# Editing a nanobody against a molybdopterin synthase sulfur carrier subunit

The target was the molybdopterin synthase sulfur carrier subunit from Chloroflexota.

Target sequence: MCYTRRMKIYIRYFASLREITGRGEETLDVPEETSIATARTELIARYPGLQPIMQRCISAVNRHYVDAETLLQDGDELVFIPPMGGGVLREDRG

Starting nanobody, numbered sequentially along its chain: DVQLVESGGGLVQPGGSLRLSCAASGFTSDIEAMGWFRQAPGKEREFIGAIIVVIERAYYEVSEKGRFTISRDNSKNTLYLQMNSLRPEDTAVYYCAADLNVNDLRKYDYWGQGTLVTVSS

Computed backbone of the complex, before any changes:
């Protein structure tokens, strides 16, 4: 018998997401091969207030931007970055 | 109490370099963003750029032409501005700013007192 193993993902809530969830961070226990898109769905179920903004967020795993199909790994730090005001800015890694 | 203290300003010749520091202390909540602004005599304060702390990524005003680099040392809660190829028009008071609940990288609730940079022959 083969069962899906579980893993721990560390969520960091940022900006408006921190306001909506009421916390700065959380550990999420998910099956292995969970995608970011699936993790979003689980978080929206836990915090329905996330639904209006979550699909507009950029995802970062371990400080690297990734797309929603990316599979998470055990111990990953996941951050959702919502749209912010102020117009166009030039990004630089310093 | 909450404090942002800029340092590293001074007199520098055109073409020179300078690194500004901003030490943050007394914050009871995590800082979400830190930014640099400047104000030249007779002009409005202008945004230079900011760093989003949780991902350690810097963002710059589109008019900034790559001479300045923003970085941060998380262990010291200190923001830096490395300025290269300085010109007389870079003469200004430079301000550090911090935001605990960011929604606009150009707007901040906490400000330092500023440090003067003079670029002159």
């Amino acid at each position: 018998m083969c069962y899906t193993r579980r893993m721990k993902i560390y969520i960091r809530y940022f900006a408006s997401l921190r306001e909506i969830t009421g916390r700065g961070e959380e550990t999420l226990d998910v099956p292995e091969e969970t995608s970011i898109a699936t993790a979003r769905t689980e978080l929206i179920a836990r915090y329905p207030g996330l639904q209006p903004i979550m699909q507009r967020c950029i995802s970062a795993v371990n400080r690297h931007y990734v797309d929603a199909e990316t599979l998470l790994q055990d111990g990953d730090e996941l951050v959702f970055i919502p749209p912010m005001g102020g117009g166009v800015l030039r990004e630089d890694r310093g | 109490d909450v404090q942002l203290v800029e340092s590293g300003g001074g007199l520098v010749q055109p073409g020179g370099s300078l690194r500004l520091s901003c030490a943050a202390s007394g914050f009871t909540s995590d800082i979400e963003a830190m930014g640099w602004f400047r104000q030249a005599p007779g002009k409005e304060r202008e945004f230079i750029g900011a760093i989003i702390v949780v991902i350690e990524r810097a963002y710059y005003e589109v008019s900034e032409k790559g001479r300045f680099t923003i970085s941060r040392d998380n262990s010291k809660n200190t923001l830096y501005l490395q300025m290269n190829s300085l010109r007389p028009e870079d003469t200004a008071v430079y301000y550090c700013a911090a935001d605990l609940n960011v929604n606009d990288l150009r707007k901040y609730d906490y400000w330092g007192q500023g440090t003067l940079v003079t670029v002159s022959s």

All structures and outcomes described here came from computation, not from experiment.

## Step 1: V54Y, D104N and R106D

V54Y, D104N and R106D gave a worse predicted binder than the starting design. Binder V54 had rested against target R12, F14 and V79, and binder D104 against target G85, while binder R106 hydrogen-bonded to the target backbone at G86 and V88. An aspartate side chain cannot donate those bonds, a plausible cost, although the variant could not be placed reliably.

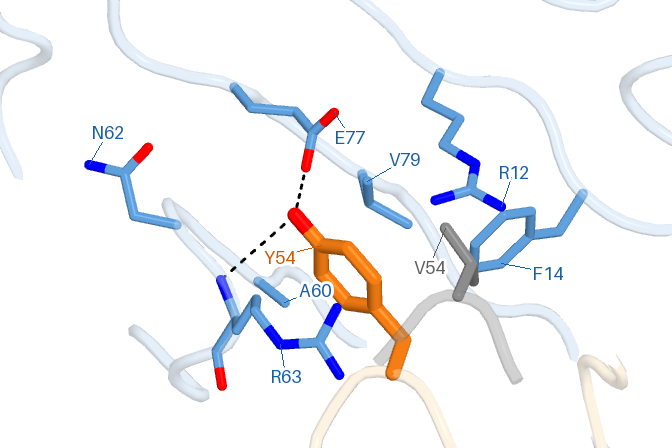
Binder edit V54Y near target R12, F14 and V79, with the old side chain gray, the new one orange and target residues blue. In every panel, a dashed line is a polar contact in that particular model; a bond that most other predictions lack is treated as absent in the text.

## Step 2: A58T, D104N and K107N

With A58T, D104N and K107N introduced into the starting design, predicted affinity fell sharply, and no dependable pose emerged. Binder A58 had shared a backbone hydrogen bond with target D92, whereas binder K107 had no lasting contact. Branched threonine may have disturbed that pairing, but either of the other edits could have been responsible.

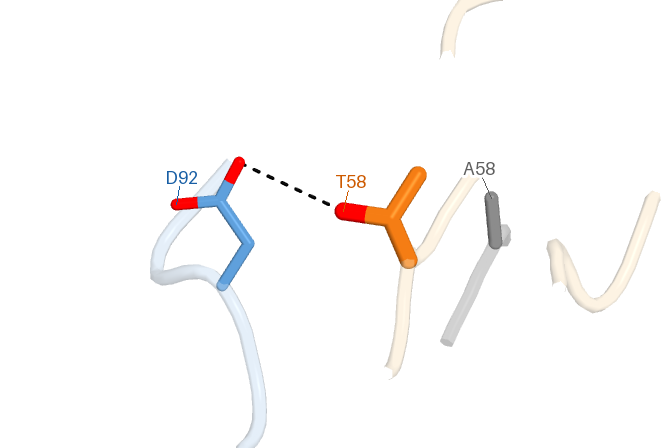
Binder edit A58T beside target D92.

## Step 3: N103S and D104G

The binder bearing N103S and D104G was predicted to stick far less well than the starting design. Both original residues had met target G85, binder N103 through a backbone hydrogen bond. Serine and glycine may have made this stretch of the binder's CDR3 loop too flexible, though the modelled complex was too uncertain to tell.

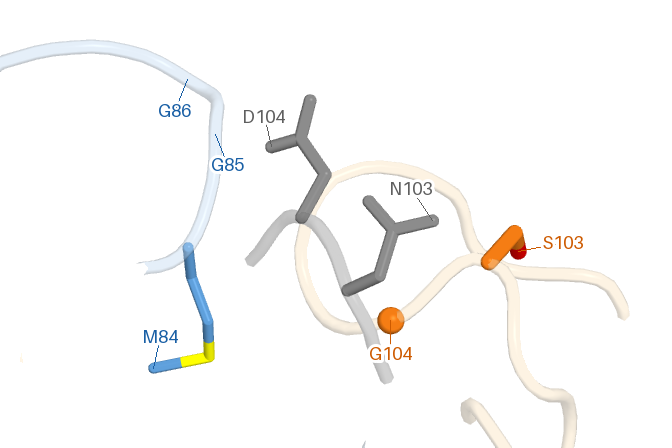
Binder edits N103S and D104G, laid onto the earlier pose near target M84, G85 and G86.

## Step 4: I55D, L100Q and R106W

I55D, L100Q and R106W made a much worse predicted binder with no trustworthy placement. Binder I55 had covered target Y65, V79 and I81, while binder L100 only grazed target R18. Burying aspartate against that hydrophobic patch would probably be costly, and tryptophan could hardly reproduce arginine's bonds to the target backbone.

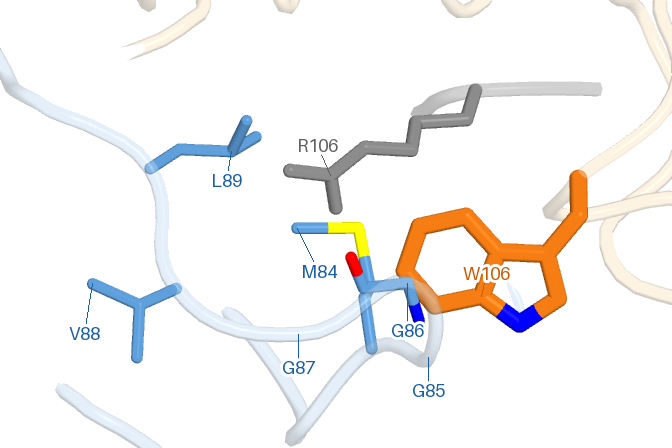
Binder edit R106W, laid onto the earlier pose near target G86, V88 and L89.

## Step 5: E32S, R57Y and V102L

With E32S, R57Y and V102L introduced, computed affinity fell. Binder E32 had touched target F14, hydrogen-bonded to the backbone of A15 and formed a salt bridge with R18. In the different pose that resulted, serine merely brushed target G85.

Binder Y57 traded arginine's polar links to target R63 and E91 for packing around F14, V79 and I81, and binder L102 met target P83 and M84. The new packing apparently did not repay the lost interactions.

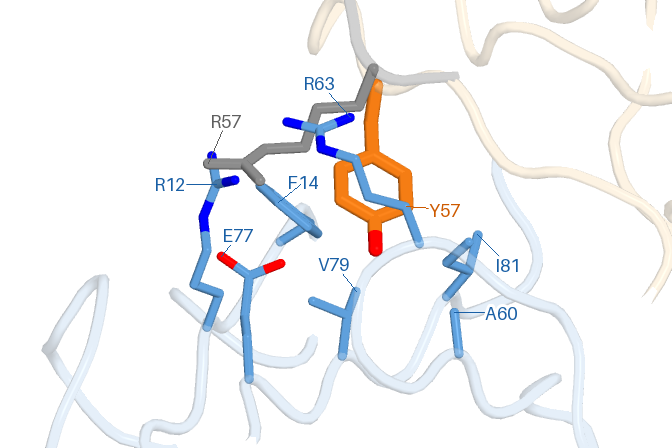
Binder edit R57Y near target F14, R63, V79 and I81, with the old binder laid onto the new pose.

## Step 6: E32D and I52L

The binder bearing E32D and I52L was predicted to stick better than the starting design and became the current lead. Binder D32 kept the contacts with target F14, A15 and R18, and binder L52 still lay against target F14. Binder N101 also gained a hydrogen bond to target R18. The shorter acid and differently branched hydrocarbon may have refined the fit while preserving its chemistry, but their effects were not separated.

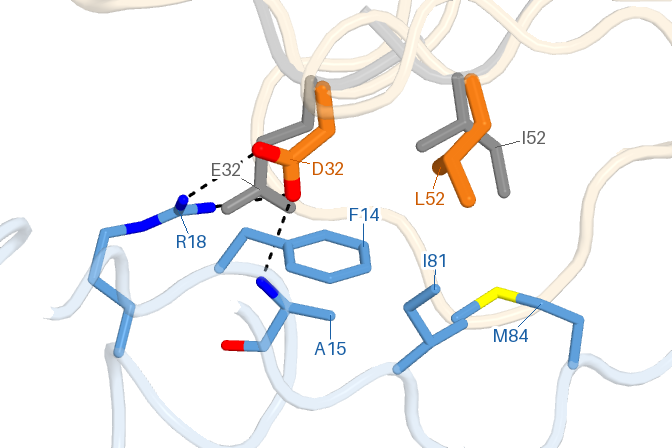
Binder edits E32D and I52L near target F14, A15 and R18.

## Step 7: V54Y, D104N and R106I

V54Y, D104N and R106I yielded a far worse predicted binder than the current lead, and its position was unresolved. Isoleucine has no side-chain donor for the backbone of target G86 and V88. Tyrosine may also have been too large for valine's place against target R12, F14 and V79.

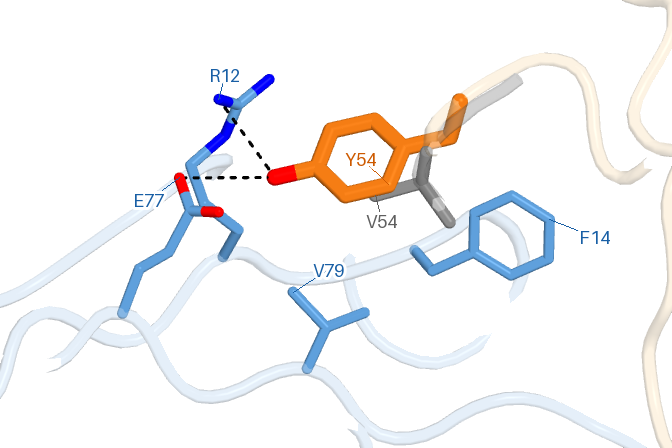
Binder edit V54Y near target R12, F14, E77 and V79.

## Step 8: V54T, Y59K and D104V

With V54T, Y59K and D104V introduced, modelled affinity dropped steeply, leaving no reliable complex. Binder Y59 had hydrogen-bonded to target Y65 and leaned on L89 and E91. Lysine removed that ring, threonine put a hydroxyl beside target F14 and V79, and valine replaced the acid near target G85. Any of these could have spoiled the fit.

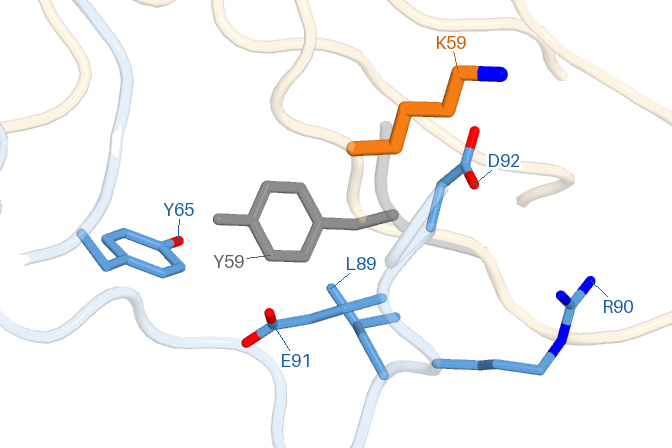
Binder edit Y59K, laid onto the earlier pose near target Y65, L89 and E91.

## Step 9: R57W, L105F and R106L

The binder bearing R57W, L105F and R106L was expected to hold far more weakly than the current lead. Binder R57 had lain against target Y65, and binder L105 against target M84 and L89. Whether the larger rings could fit remained unknown without a credible pose. Losing the hydrogen bonds of binder R106 was again a possible cause.

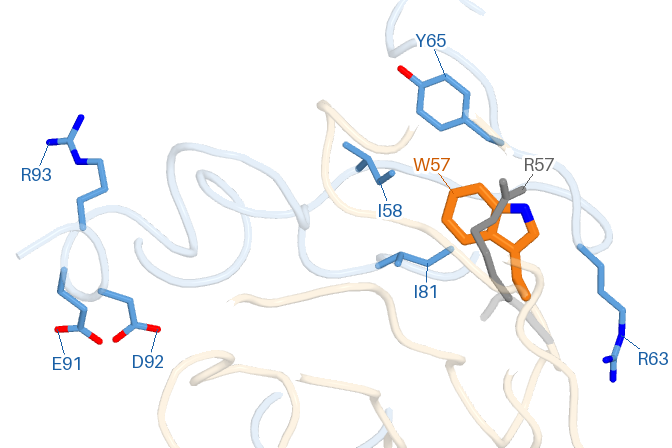
Binder edit R57W near target R63, Y65 and E91.

## Step 10: I55V, R57K and N103Y

I55V, R57K and N103Y produced a worse predicted binder. Binder V55 still touched target Y65 and I81, binder K57 still met target Y65, and binder Y103 kept the backbone bond to target G85. Elsewhere, binder E64 lost a salt bridge to target R90, while binder E56 gained one to target R63 and binder D104 bonded to target G86. These contacts did not clearly explain the decline.

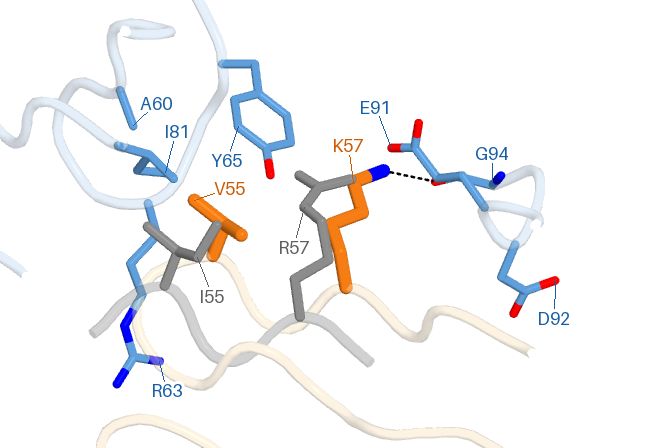
Binder edits I55V and R57K near target Y65 and I81.

## Step 11: A58H, D104S and R106Y

With A58H, D104S and R106Y introduced, predicted affinity fell a long way, and the binding geometry was uncertain. All three original residues had engaged the target's tail, between G85 and D92. Such a glycine-rich segment is likely to be flexible, so altering several of its supports may have released it.

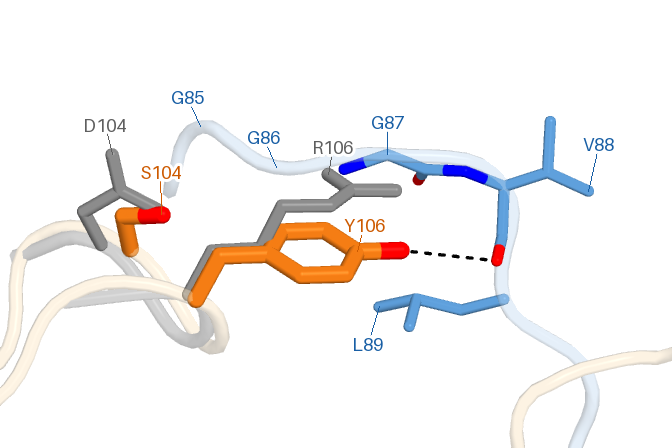
Binder edits R106Y and D104S near target G85, G86, V88 and L89.

## Step 12: V54Y and V102W

The binder bearing V54Y and V102W was predicted to stick less well than the current lead. Both valines had touched target F14, and neither replacement did. Binder Y54 instead met target R63 and hydrogen-bonded to E77, while binder W102 lay on target P82 and M84. Binder L52 also left target F14, and hydrogen bonds to target A15 and R18 disappeared. The bulky rings seemed to disrupt the cluster around that phenylalanine.

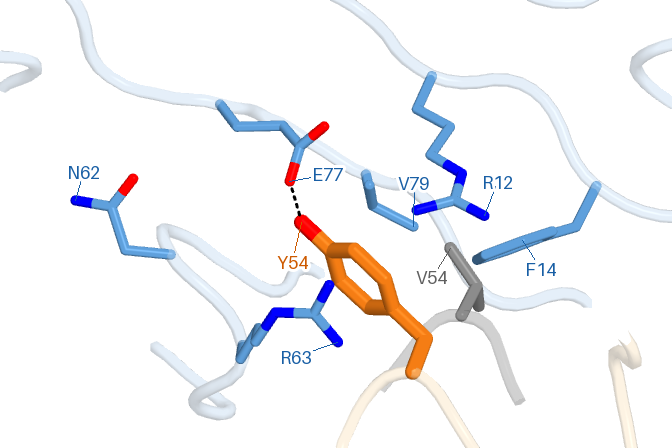
Binder edit V54Y near target F14, R63, E77 and V79.

## Step 13: Y59F and R106I

Y59F and R106I gave a far worse predicted binder that lacked a well-defined pose. Phenylalanine kept the ring but lost the hydroxyl available to target Y65, and isoleucine removed the donors to target G86 and V88. Hydrophobic bulk alone appeared insufficient at one or both positions.

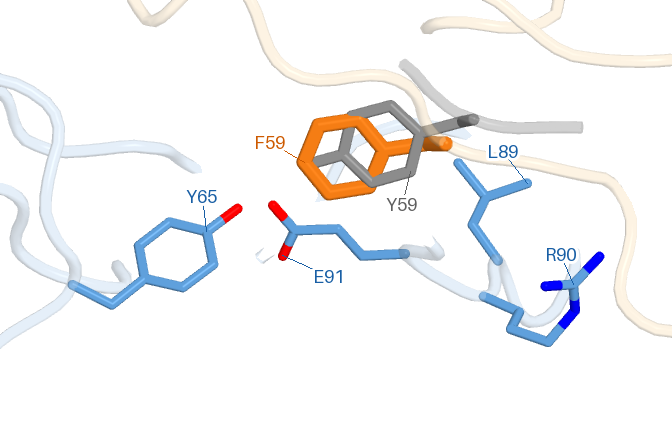
Binder edit Y59F near target Y65, L89 and E91.

## Step 14: V53E, L100V and Y108M

With V53E, L100V and Y108M introduced, computed affinity rose, and all three edits joined the current lead. Binder V53 had made no persistent contact, but E53 formed salt bridges with target R12 and R63 and bonded to the latter through its backbone. Binder E56 also gained a backbone bond and a salt bridge to target R63, and binder V54 reached target I81.

Binder V100 lost a backbone bond to target R18, and binder position 108 still had no regular partner. Contacts with target A15, Y65 and E91 also lapsed. Pairing an acid with the arginines was the likeliest benefit, although it was not tested alone.

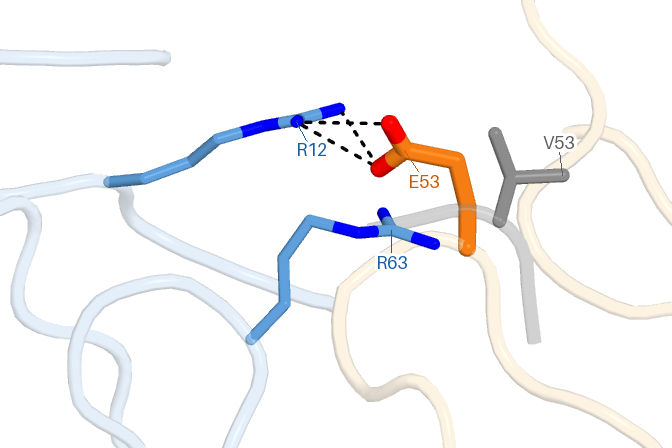
Binder edit V53E with target R12 and R63.

## Step 15: D32S, N101F and D104Y

The binder bearing D32S, N101F and D104Y was predicted to stick far worse than the current lead and could not be positioned with confidence. Binder D32 and N101 had both held target R18, by a salt bridge and a hydrogen bond respectively. Their replacement probably left that arginine poorly partnered, while tyrosine added bulk where binder D104 had only skimmed target M84 and G85.

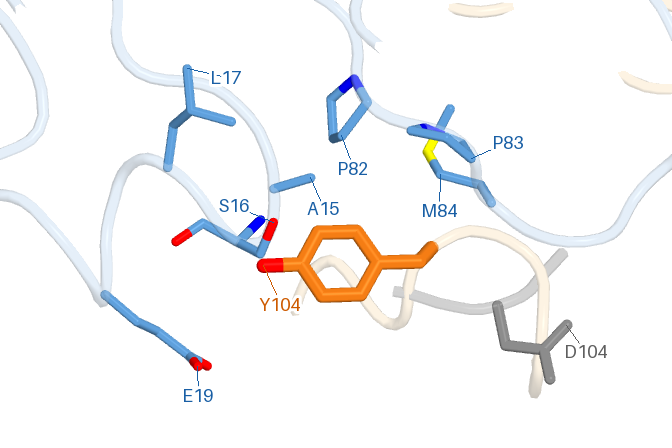
Binder edit D104Y, laid onto the earlier pose near target S16, P83 and M84.

## Step 16: D32E, L52I and E53V

D32E, L52I and E53V, each restoring a starting residue, made a much worse predicted binder. Binder E32 and I52 retained their predecessors' contacts, but binder V53 lost the salt bridges to target R12 and R63. Binder E56 also lost its backbone bond to target R63, and binder V54 and V102 left target I81 and M84 respectively. This supported a role for the acid at binder position 53 without isolating it.

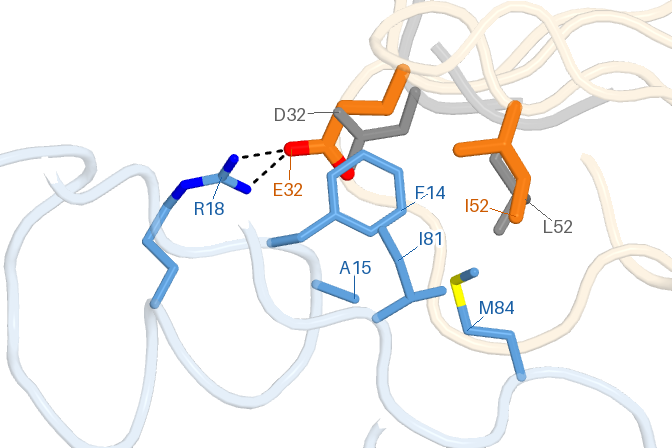
Binder edits D32E and L52I near target F14, R18 and M84.

## Step 17: E56T, R57D and L105F

With E56T, R57D and L105F introduced, modelled affinity rose, and this variant became the current lead. Binder T56 gave up a salt bridge to target R63 but kept the backbone pairing, adding hydrogen bonds to that residue's backbone and to target H64. Binder D57 lay along target L89, R90 and E91, where arginine had met only E91. Binder F105 held target M84 as leucine had.

Nearby, binder L52 reached target I81, binder I55 reached target L89, and binder A58 paired with the backbone of target R90. Shorter side chains may have let the CDR2 loop settle closer, though the gain belonged to the edits jointly.

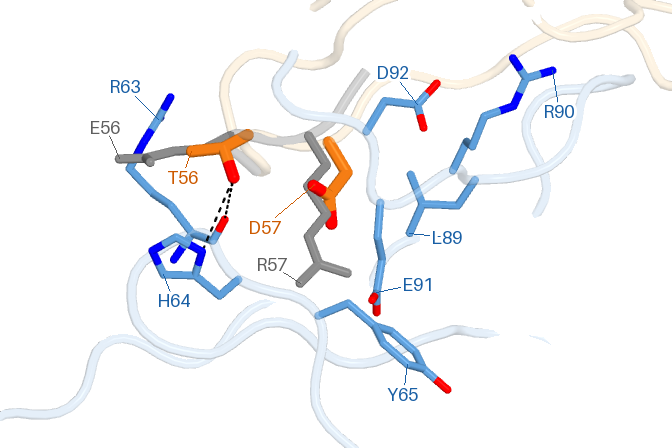
Binder edits R57D and E56T near target R63, H64, L89, R90 and E91.

## Step 18: L52I, I55T and R106Y

The binder bearing L52I, I55T and R106Y was expected to stick much less well than the current lead. Binder I52 kept the same partners. Binder T55 hydrogen-bonded to target Y65 but lost isoleucine's packing against target A60, I81 and L89, and binder Y106 lost arginine's bond to the backbone of target G85. The new hydrogen bond apparently could not offset those losses.

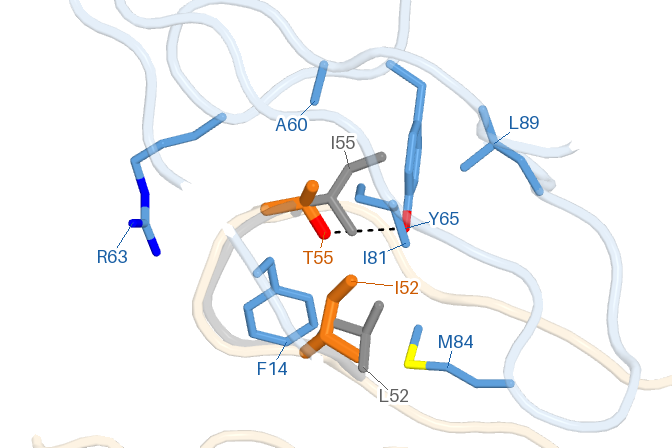
Binder edits I55T and L52I near target F14, A60, Y65, I81 and L89.

## Step 19: V54Y, N103I and F105Q

V54Y, N103I and F105Q resulted in a far worse predicted binder. Binder Y54 touched target R12 and F14 but no longer V79 or I81. Binder I103 and Q105 both met target M84, though the backbone bond from position 105 was gone. The pose shifted and the salt bridges to target R12 and R18 broke, suggesting that local misfit had spread across the interface.

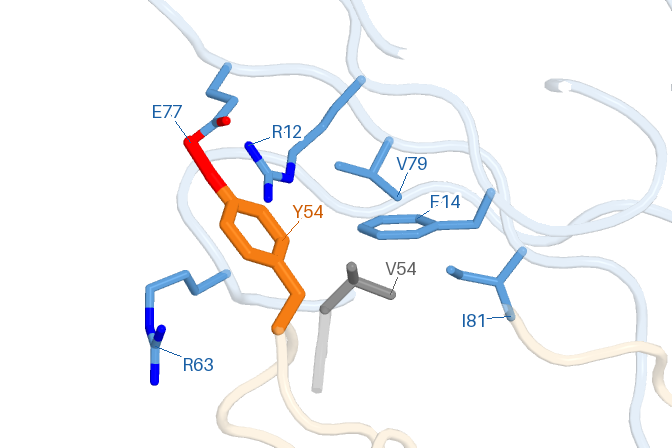
Binder edit V54Y near target R12, F14, V79 and I81.

## The final design and what the predictions favored

The best design came from step 17 and carried E32D, I52L, V53E, E56T, R57D, L100V, L105F and Y108M. It was predicted to bind far better than the starting design, with a confidently modelled interface.

Final sequence: DVQLVESGGGLVQPGGSLRLSCAASGFTSDIDAMGWFRQAPGKEREFIGAILEVITDAYYEVSEKGRFTISRDNSKNTLYLQMNSLRPEDTAVYYCAADVNVNDFRKMDYWGQGTLVTVSS

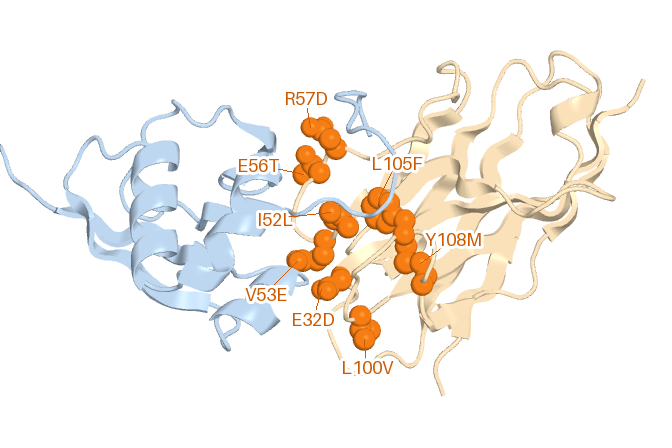
The final complex, with the target pale blue, the binder pale orange and side chains that differ from the start as orange spheres.

The predictions favored aliphatic side chains at binder positions 52, 54, 55 and 102, which together covered target F14, Y65, V79, I81 and M84. Around this core they favored acids facing arginines: binder D32, supported by N101, at target R18, and binder E53 at target R12 and R63.

Short polar residues suited binder positions 56 and 57 in the combination tested. The target's tail was held through backbone pairing with binder A58, Y60 and F105, packing from the rings of binder Y59, Y60 and F105, and a hydrogen bond from binder R106.

The predictions disfavored variants with large aromatics at binder positions 54 or 102, polar residues at 55, no acid at 32, or any tested replacement of binder Y59, D104 or R106. These edits always came with others, so each was a warning sign rather than a proven cause. Overall, the favored binder kept its hydrophobic contacts compact, partnered the target's arginines and hydrogen-bonded to the backbone of the target's tail.